User: What surface does this minibinder cover on its target, a TonB family protein from Microbulbifer?

Target: MKIKHFALALPLLAAAISVDAMPRLNGVKQQNVSQKYETDLTRHTLKNISYPRRAQEKGWEGEVLLKISINKKGEVQEIQVVKESNYSSLNREALRSVERANPYPAIPDELGTDTYFFTVPINFKMSG

Starting binder: QREEERRVRLSLTSDLSQLLATRDVEGLERFEEELANSDNPYARRFYEDFRDDFDEWFRRLRR

Backbone model:
């Protein structure tokens, strides 16, 4: 009886380490998953952006900031224009970029949510 | 800390979107080099997250 209990006492040191590390490791792991997912969402959005030729010819510049919500499957649910440019053609092209990207990669199960919100800047500025 | 990283990533994403939208290969080359050699750890992390994407973007934009 005592011999069995002696062997189990040694794992308690490992358990103490795991208790201290587990919340921070879980937080770091979830942060890494979230950052990798946001990288994937960004890449997916930027894949098909284009600067409208007519806007380039007219010298129209501006930044459009979009807030996008997606469901668990990565399907776009809503696109909110958080910041408009002064030109409707640029605002419309930004929206088209998101529509062309739809659907996005599915939300990783590790994030524990059925809806994900992310923000993407699309900067229409000519090379200078 | 986390707010600062978010601001840096948002700014870098804006710069990246401009370079891709204008198909500015030379600008993208400078951007990649600046990120990889930056003193800012958030910029270096941004580079690491997109490293394989830079290779793909150059392949696409150069022909």
């Amino acid at each position: 009886m005592k011999i069995k209990h002696f062997a189990l006492a040694l794992p308690l040191l490992a358990a103490a380490i795991s208790v201290d590390a587990m919340p921070r490791l879980n937080g770091v792991k979830q942060q890494n998953v979230s950052q990798k997912y946001e990288t994937d969402l960004t890449r997916h959005t930027l894949k098909n952006i284009s600067y409208p030729r007519r806007a380039q010819e007219k010298g129209w510049e501006g930044e459009v900031l979009l807030k996008i919500s997606i469901n668990k499957k990565g399907e776009v649910q809503e696109i909110q224009v958080v910041k408009e440019s002064n030109y409707s053609s640029l605002n419309r092209e930004a929206l088209r970029s998101v529509e062309r990207a739809n659907p996005y990669p599915a939300i990783p199960d590790e994030l524990g949510t059925d809806t994900y919100f992310f923000t993407v800047p699309i900067n229409f500025k000519m090379s200078g | 800390q986390r707010e600062e990283e978010r601001r840096v990533r948002l700014s870098l994403t804006s710069d990246l979107s401009q370079l891709l939208a204008t198909r500015d290969v030379e600008g993208l080359e400078r951007f990649e080099e600046e990120l990889a050699n930056s003193d800012n750890p958030y910029a270096r992390r941004f580079y690491e997250d997109f490293r394989d994407d830079f290779d793909e973007w150059f392949r696409r934009l150069r022909r």

Reply: It covers a helix, neighbouring strands and adjoining loops. The binder's first helix lies along the target's P121 to K125 and reaches across to L46 and Y51, while its third helix faces the target's Q35, T39, T42 and R43. All structures and outcomes here are computed predictions, untested by experiment.

User: What's the binding verdict on the binder swap L20I?

Reply: Favorable: stronger predicted binding. In the first helix, leucine rests against the target's L46, whereas isoleucine meets its I49. Branching closer to the backbone may fit this hydrophobic patch better. This candidate becomes the current lead.

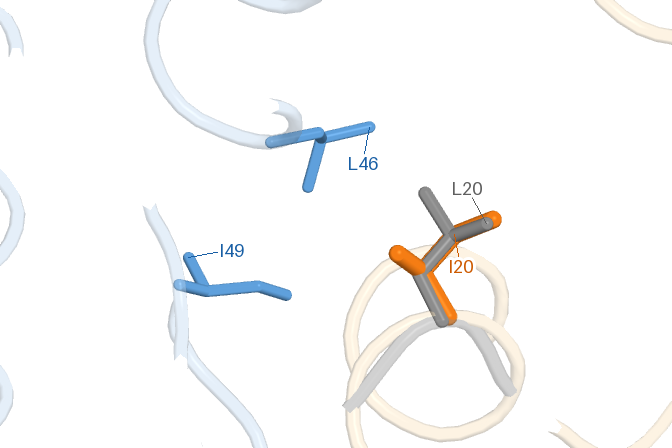
L20I beside target L46 and I49, with the old side chain gray, the new one orange and target residues blue. Here and below, any dashes link polar atoms that lie close in one sampled model; the text follows the consensus of the predictions, so the two can differ.

User: Do Q18N and F50H together improve complementarity at the interface?

Reply: No, predicted binding worsens. N18 keeps glutamine's contacts with target N123 and K125, and H50, in the third helix, still meets target T39 and T42. Binder A21 gains contact with target F124, but binder T22 and D24 lose their hydrogen bonds to target S127. Neither swap can be blamed alone, and both are dropped.

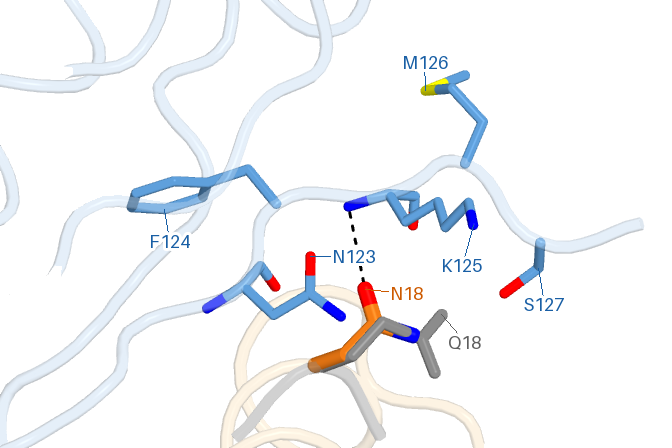
Q18N with the target stretch from N123 to S127.

User: Choose one label for R2Q with S14F: beneficial, detrimental or neutral.

Reply: Detrimental, by a large predicted margin. In the first helix, Q2 gives up arginine's contact with target Q31. F14 spreads over target E63 and P121 to N123 but lacks serine's hydrogen bond to E63. Binder I20 and A21 also leave target I49, suggesting that the ring may displace the helix. The current lead stays.

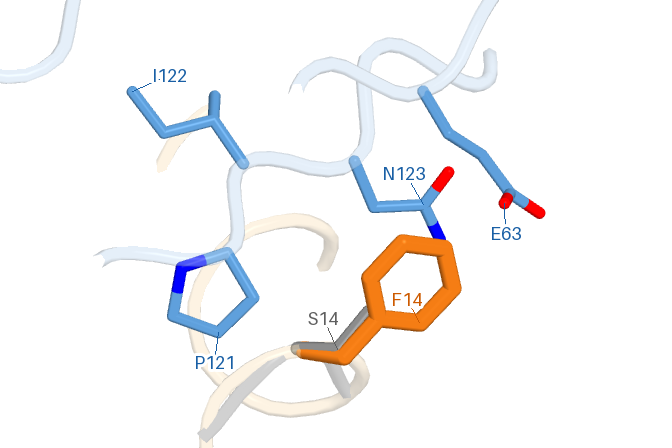
S14F near target E63, P121, I122 and N123, with the old binder laid onto the new pose.

User: True or false: L10Q with S14H makes a weaker binder.

Reply: True, it is predicted to be far weaker. In the current lead, L10 covers target T119 and P121, and S14 hydrogen-bonds to target E63. The candidate cannot be placed reliably, so its contacts are unknown. Lost hydrophobic packing or added bulk could be responsible, and neither swap is kept.

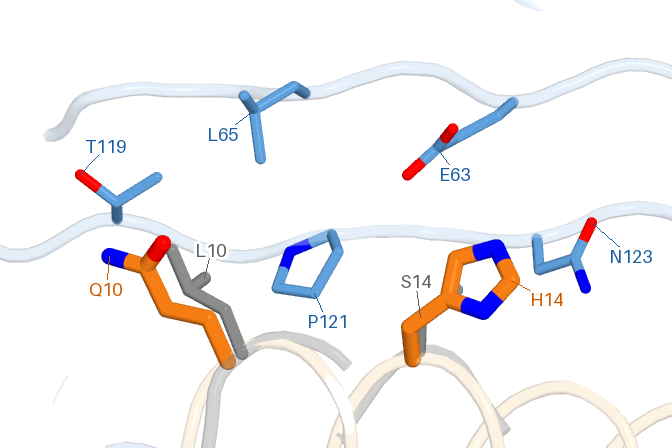
S14H and L10Q among target E63, L65, T119, P121 and N123.

User: Would taking on A21G and D55P improve the current lead?

Reply: Yes, a predicted improvement. A21 sits against target I49, while G21 only grazes I49 and Y51. Binder position 55, in the third helix, has no lasting target contact before or after. The contacts don't explain the gain, and both new residues usually destabilize helices. Both swaps carry forward.

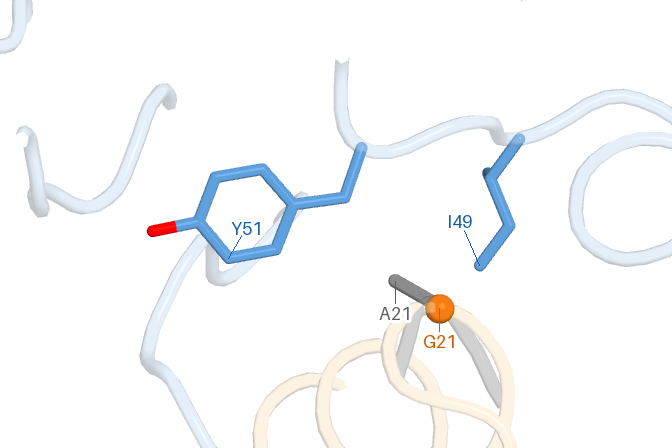
A21G beside target I49 and Y51.

User: Does F50G favor binding or disfavor it?

Reply: It strongly disfavors predicted binding. The binder's F50 lies over target T39 and T42, and with glycine there no dependable binding arrangement emerges. Removing the ring probably leaves a gap over the threonines' methyl groups. F50 stays.

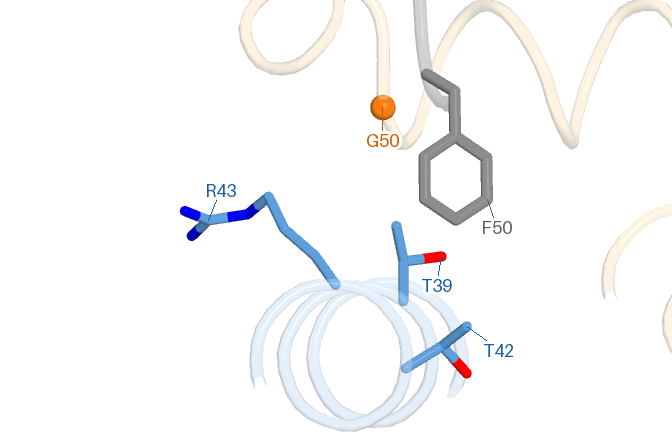
F50G opposite target T39, T42 and R43.

User: What's the verdict on S14W?

Reply: Unfavorable: far weaker predicted binding. Serine fits against target P121 while hydrogen-bonding to E63, and the tryptophan candidate has no trustworthy placement. This swap isolates binder position 14 and, in line with the phenylalanine and histidine candidates, suggests too little room for a ring. Serine is retained.

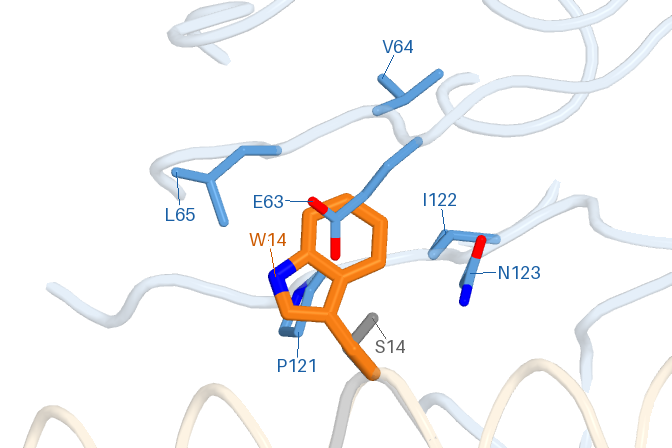
S14W near target E63, L65, P121 and N123, with the candidate laid onto the earlier design's pose.

User: Do R2S and T13Y improve the fit to the target?

Reply: No, modelled binding worsens greatly. S2 loses only a glancing contact with target Q31. Where T13 touches target P121, tyrosine also reaches T42, L46 and V120, but binder I20 comes off target I49. The ring may prop the first helix away, though the pairing leaves that uncertain. Both are discarded.

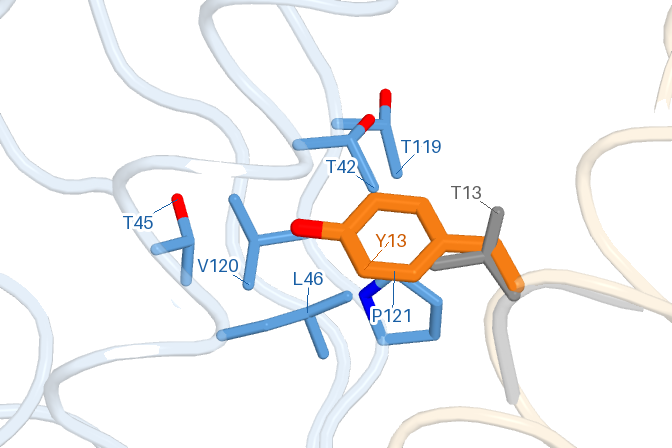
T13Y among target T42, L46, V120 and P121.

User: Is S17L beneficial, detrimental or neutral?

Reply: Detrimental, and heavily so in the prediction. From the first helix, S17 hydrogen-bonds to the backbone of target N123. Leucine's side chain cannot do that, and the candidate's position on the target is unresolved. The strand's backbone probably needs a polar partner, and S17 remains.

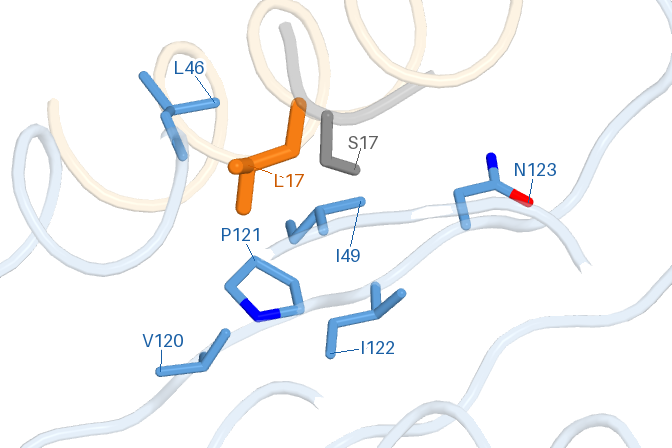
S17L with target L46, I49 and V120 to N123.

User: True or false: F50M weakens binding.

Reply: True, predicted binding is much weaker. Methionine still touches target T39 and T42, and binder D49 adds contact with T39, so the contacts alone don't explain it. A flexible chain may be a poor substitute for a broad, rigid, nonpolar ring. The current lead is unchanged.

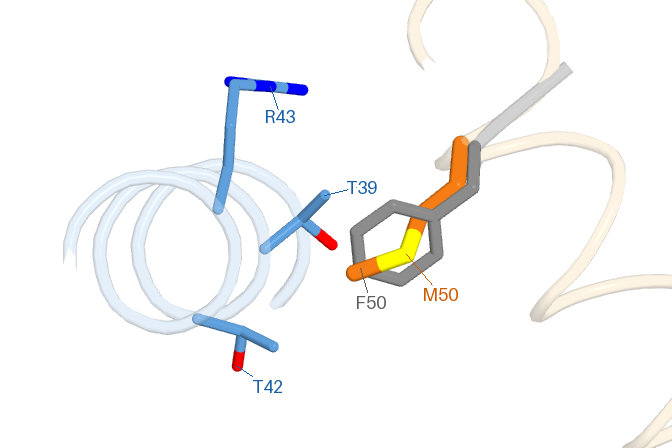
F50M beside target T39, T42 and R43.

User: Would a candidate with D49E and D53S improve on the current lead?

Reply: No, it's a predicted setback. In the third helix, the longer E49 hydrogen-bonds to target T39 instead of Q35. S53 hydrogen-bonds to target R43 but loses aspartate's salt bridge with it. The lost charge pairing is a plausible cause, though either swap could contribute. Both aspartates stay.

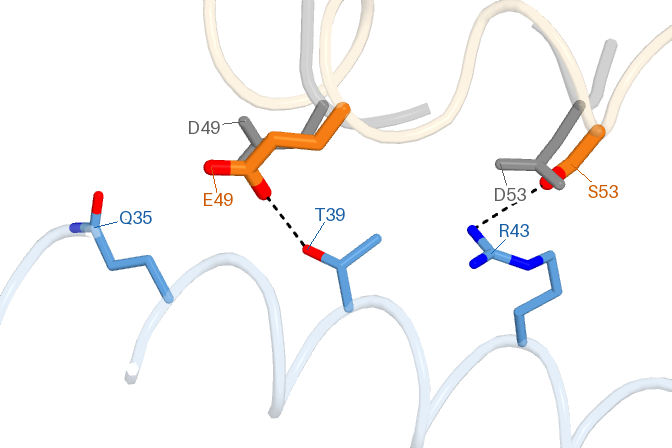
D49E and D53S facing target Q35, T39 and R43.

User: Does G21L favor binding or disfavor it?

Reply: It favors predicted binding. Glycine only skims target I49 and Y51, whereas leucine nestles against I49, S50, Y51 and F124. Filling this largely hydrophobic patch apparently outweighs a lost contact between binder W57 and target L46. This candidate is now the current lead.

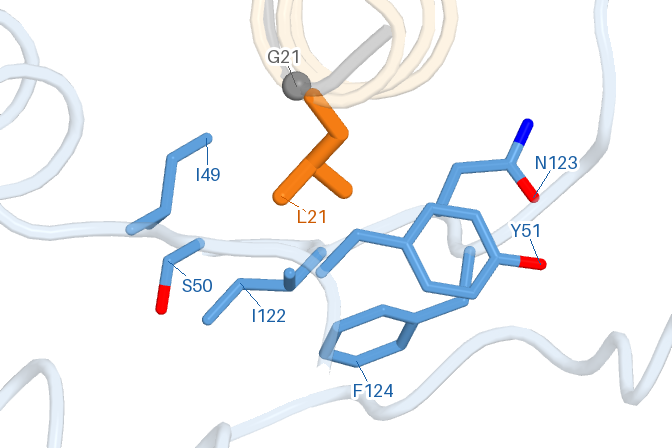
G21L among target I49, S50, Y51 and F124.

User: What's the binding verdict on R2F?

Reply: Indifferent: no real predicted change. Arginine just brushes target Q31, and phenylalanine lies more fully against it. Covering a polar residue at the rim probably earns little, and the current lead keeps R2.

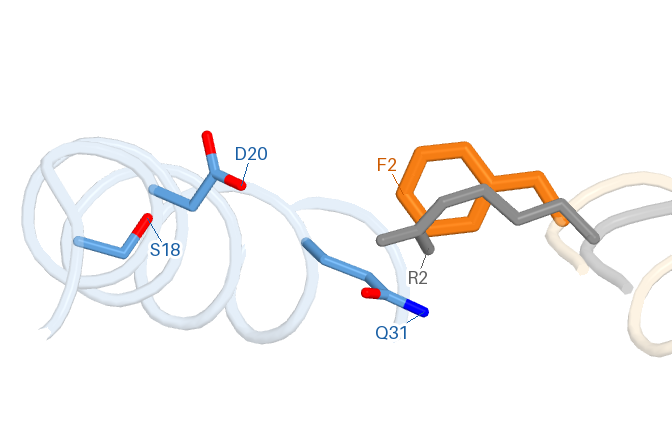
R2F with target S18, D20 and Q31.

User: Does L21K improve complementarity?

Reply: No, computed binding worsens sharply. L21 contacts target I49, S50, Y51 and F124, while the lysine candidate settles into no convincing complex. Burying a charge among those mostly nonpolar groups is likely costly. Leucine stays.

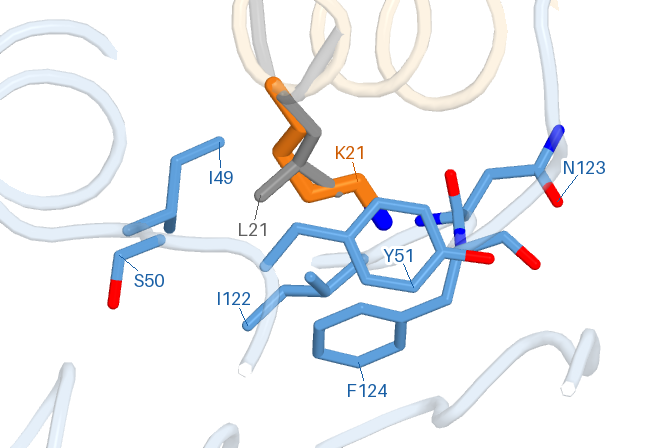
L21K near target I49, S50, Y51 and F124, with the candidate laid onto the earlier design's pose.

User: Which label suits S17D: beneficial, detrimental or neutral?

Reply: Detrimental, as modelled. Aspartate keeps the hydrogen bond to target N123's backbone but presses against nonpolar I49 and I122, and binder I20 loses I49. Binder D24 regains its bond to target S127, and binder W57 its contact with target L46. The charge seems poorly accommodated, though the retained backbone bond may explain why this costs less than leucine. S17 is kept.

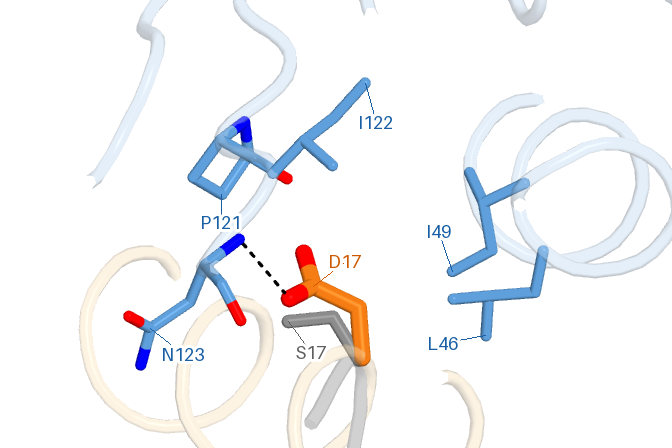
S17D beside target L46, I49, P121, I122 and N123.

User: True or false: R45Y makes a weaker binder.

Reply: False; predicted binding barely shifts. R45, in the third helix, hydrogen-bonds to target Q35, while tyrosine makes no persistent contact. Binder R9 and D49 also let go of Q35, suggesting that this polar cluster contributes little. The swap is not adopted.

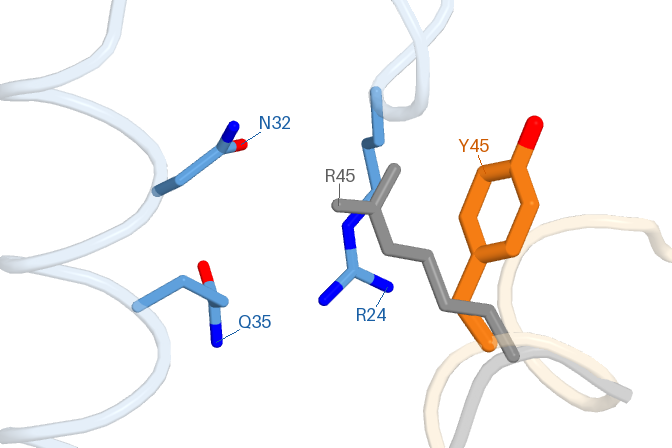
R45Y with target R24, N32 and Q35.

User: Would moving to R60T improve the current lead?

Reply: No, it's predicted to be a lateral change. R60, late in the third helix, hydrogen-bonds to the backbone of target L46, and threonine has no steady partner. That bond may be worth little in competition with water. The current lead stands.

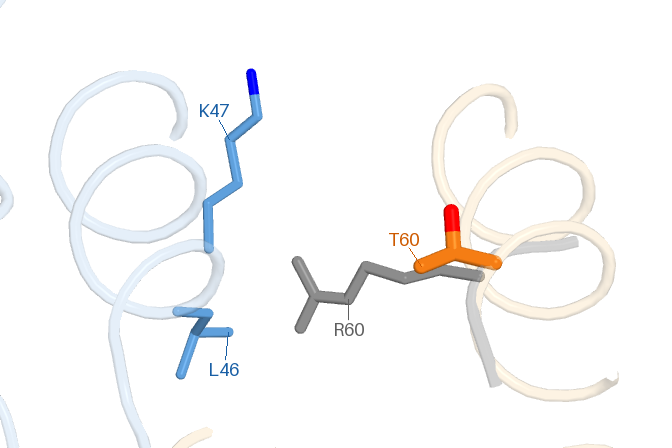
R60T near target L46 and K47.

User: Does L10M favor binding or disfavor it?

Reply: Neither, it seems from the prediction. Both side chains lie on target T119 and P121, so a similarly sized hydrophobic residue appears to do the same job. L10 remains.

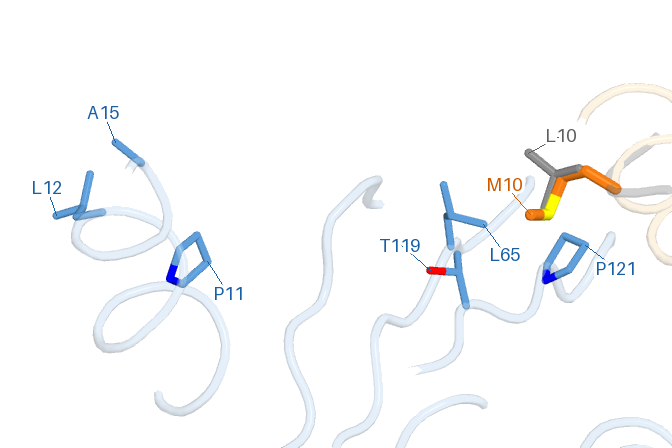
L10M beside target L65, T119 and P121.

User: Which design is best overall?

Reply: The one carrying L20I, A21L (by way of glycine) and D55P. It is predicted to bind far better than the start, with a confidently modelled interface.

Its sequence: QREEERRVRLSLTSDLSQLILTRDVEGLERFEEELANSDNPYARRFYEDFRDDFPEWFRRLRR

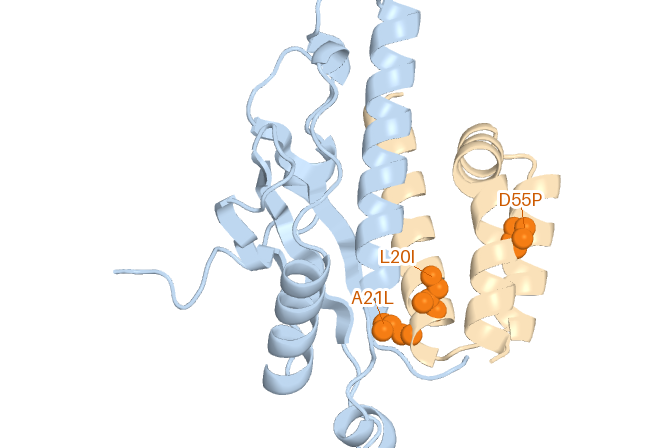
The whole final complex, with the target pale blue, the binder pale orange and side chains that differ from the start as orange spheres.

User: What does this target want from a binder?

Reply: The predictions favor a first helix that is hydrophobic where it meets the target's L46, I49, Y51 and F124, with isoleucine at binder position 20 and leucine at 21. Along the target's strands they favor small polar residues: S14 bonding to target E63, S17 bonding to the backbone of target N123, and probably T13 against target P121. Leucine or methionine serves at binder position 10.

On the third helix, they favor F50 over the target's T39 and T42 and, less certainly, aspartates at 49 and 53, the latter pairing with target R43. Binder positions 2, 45 and 60 look more tolerant. They argue against rings at 14 and probably 13, leucine or aspartate at 17, lysine at 21, and giving up the phenyl ring at 50.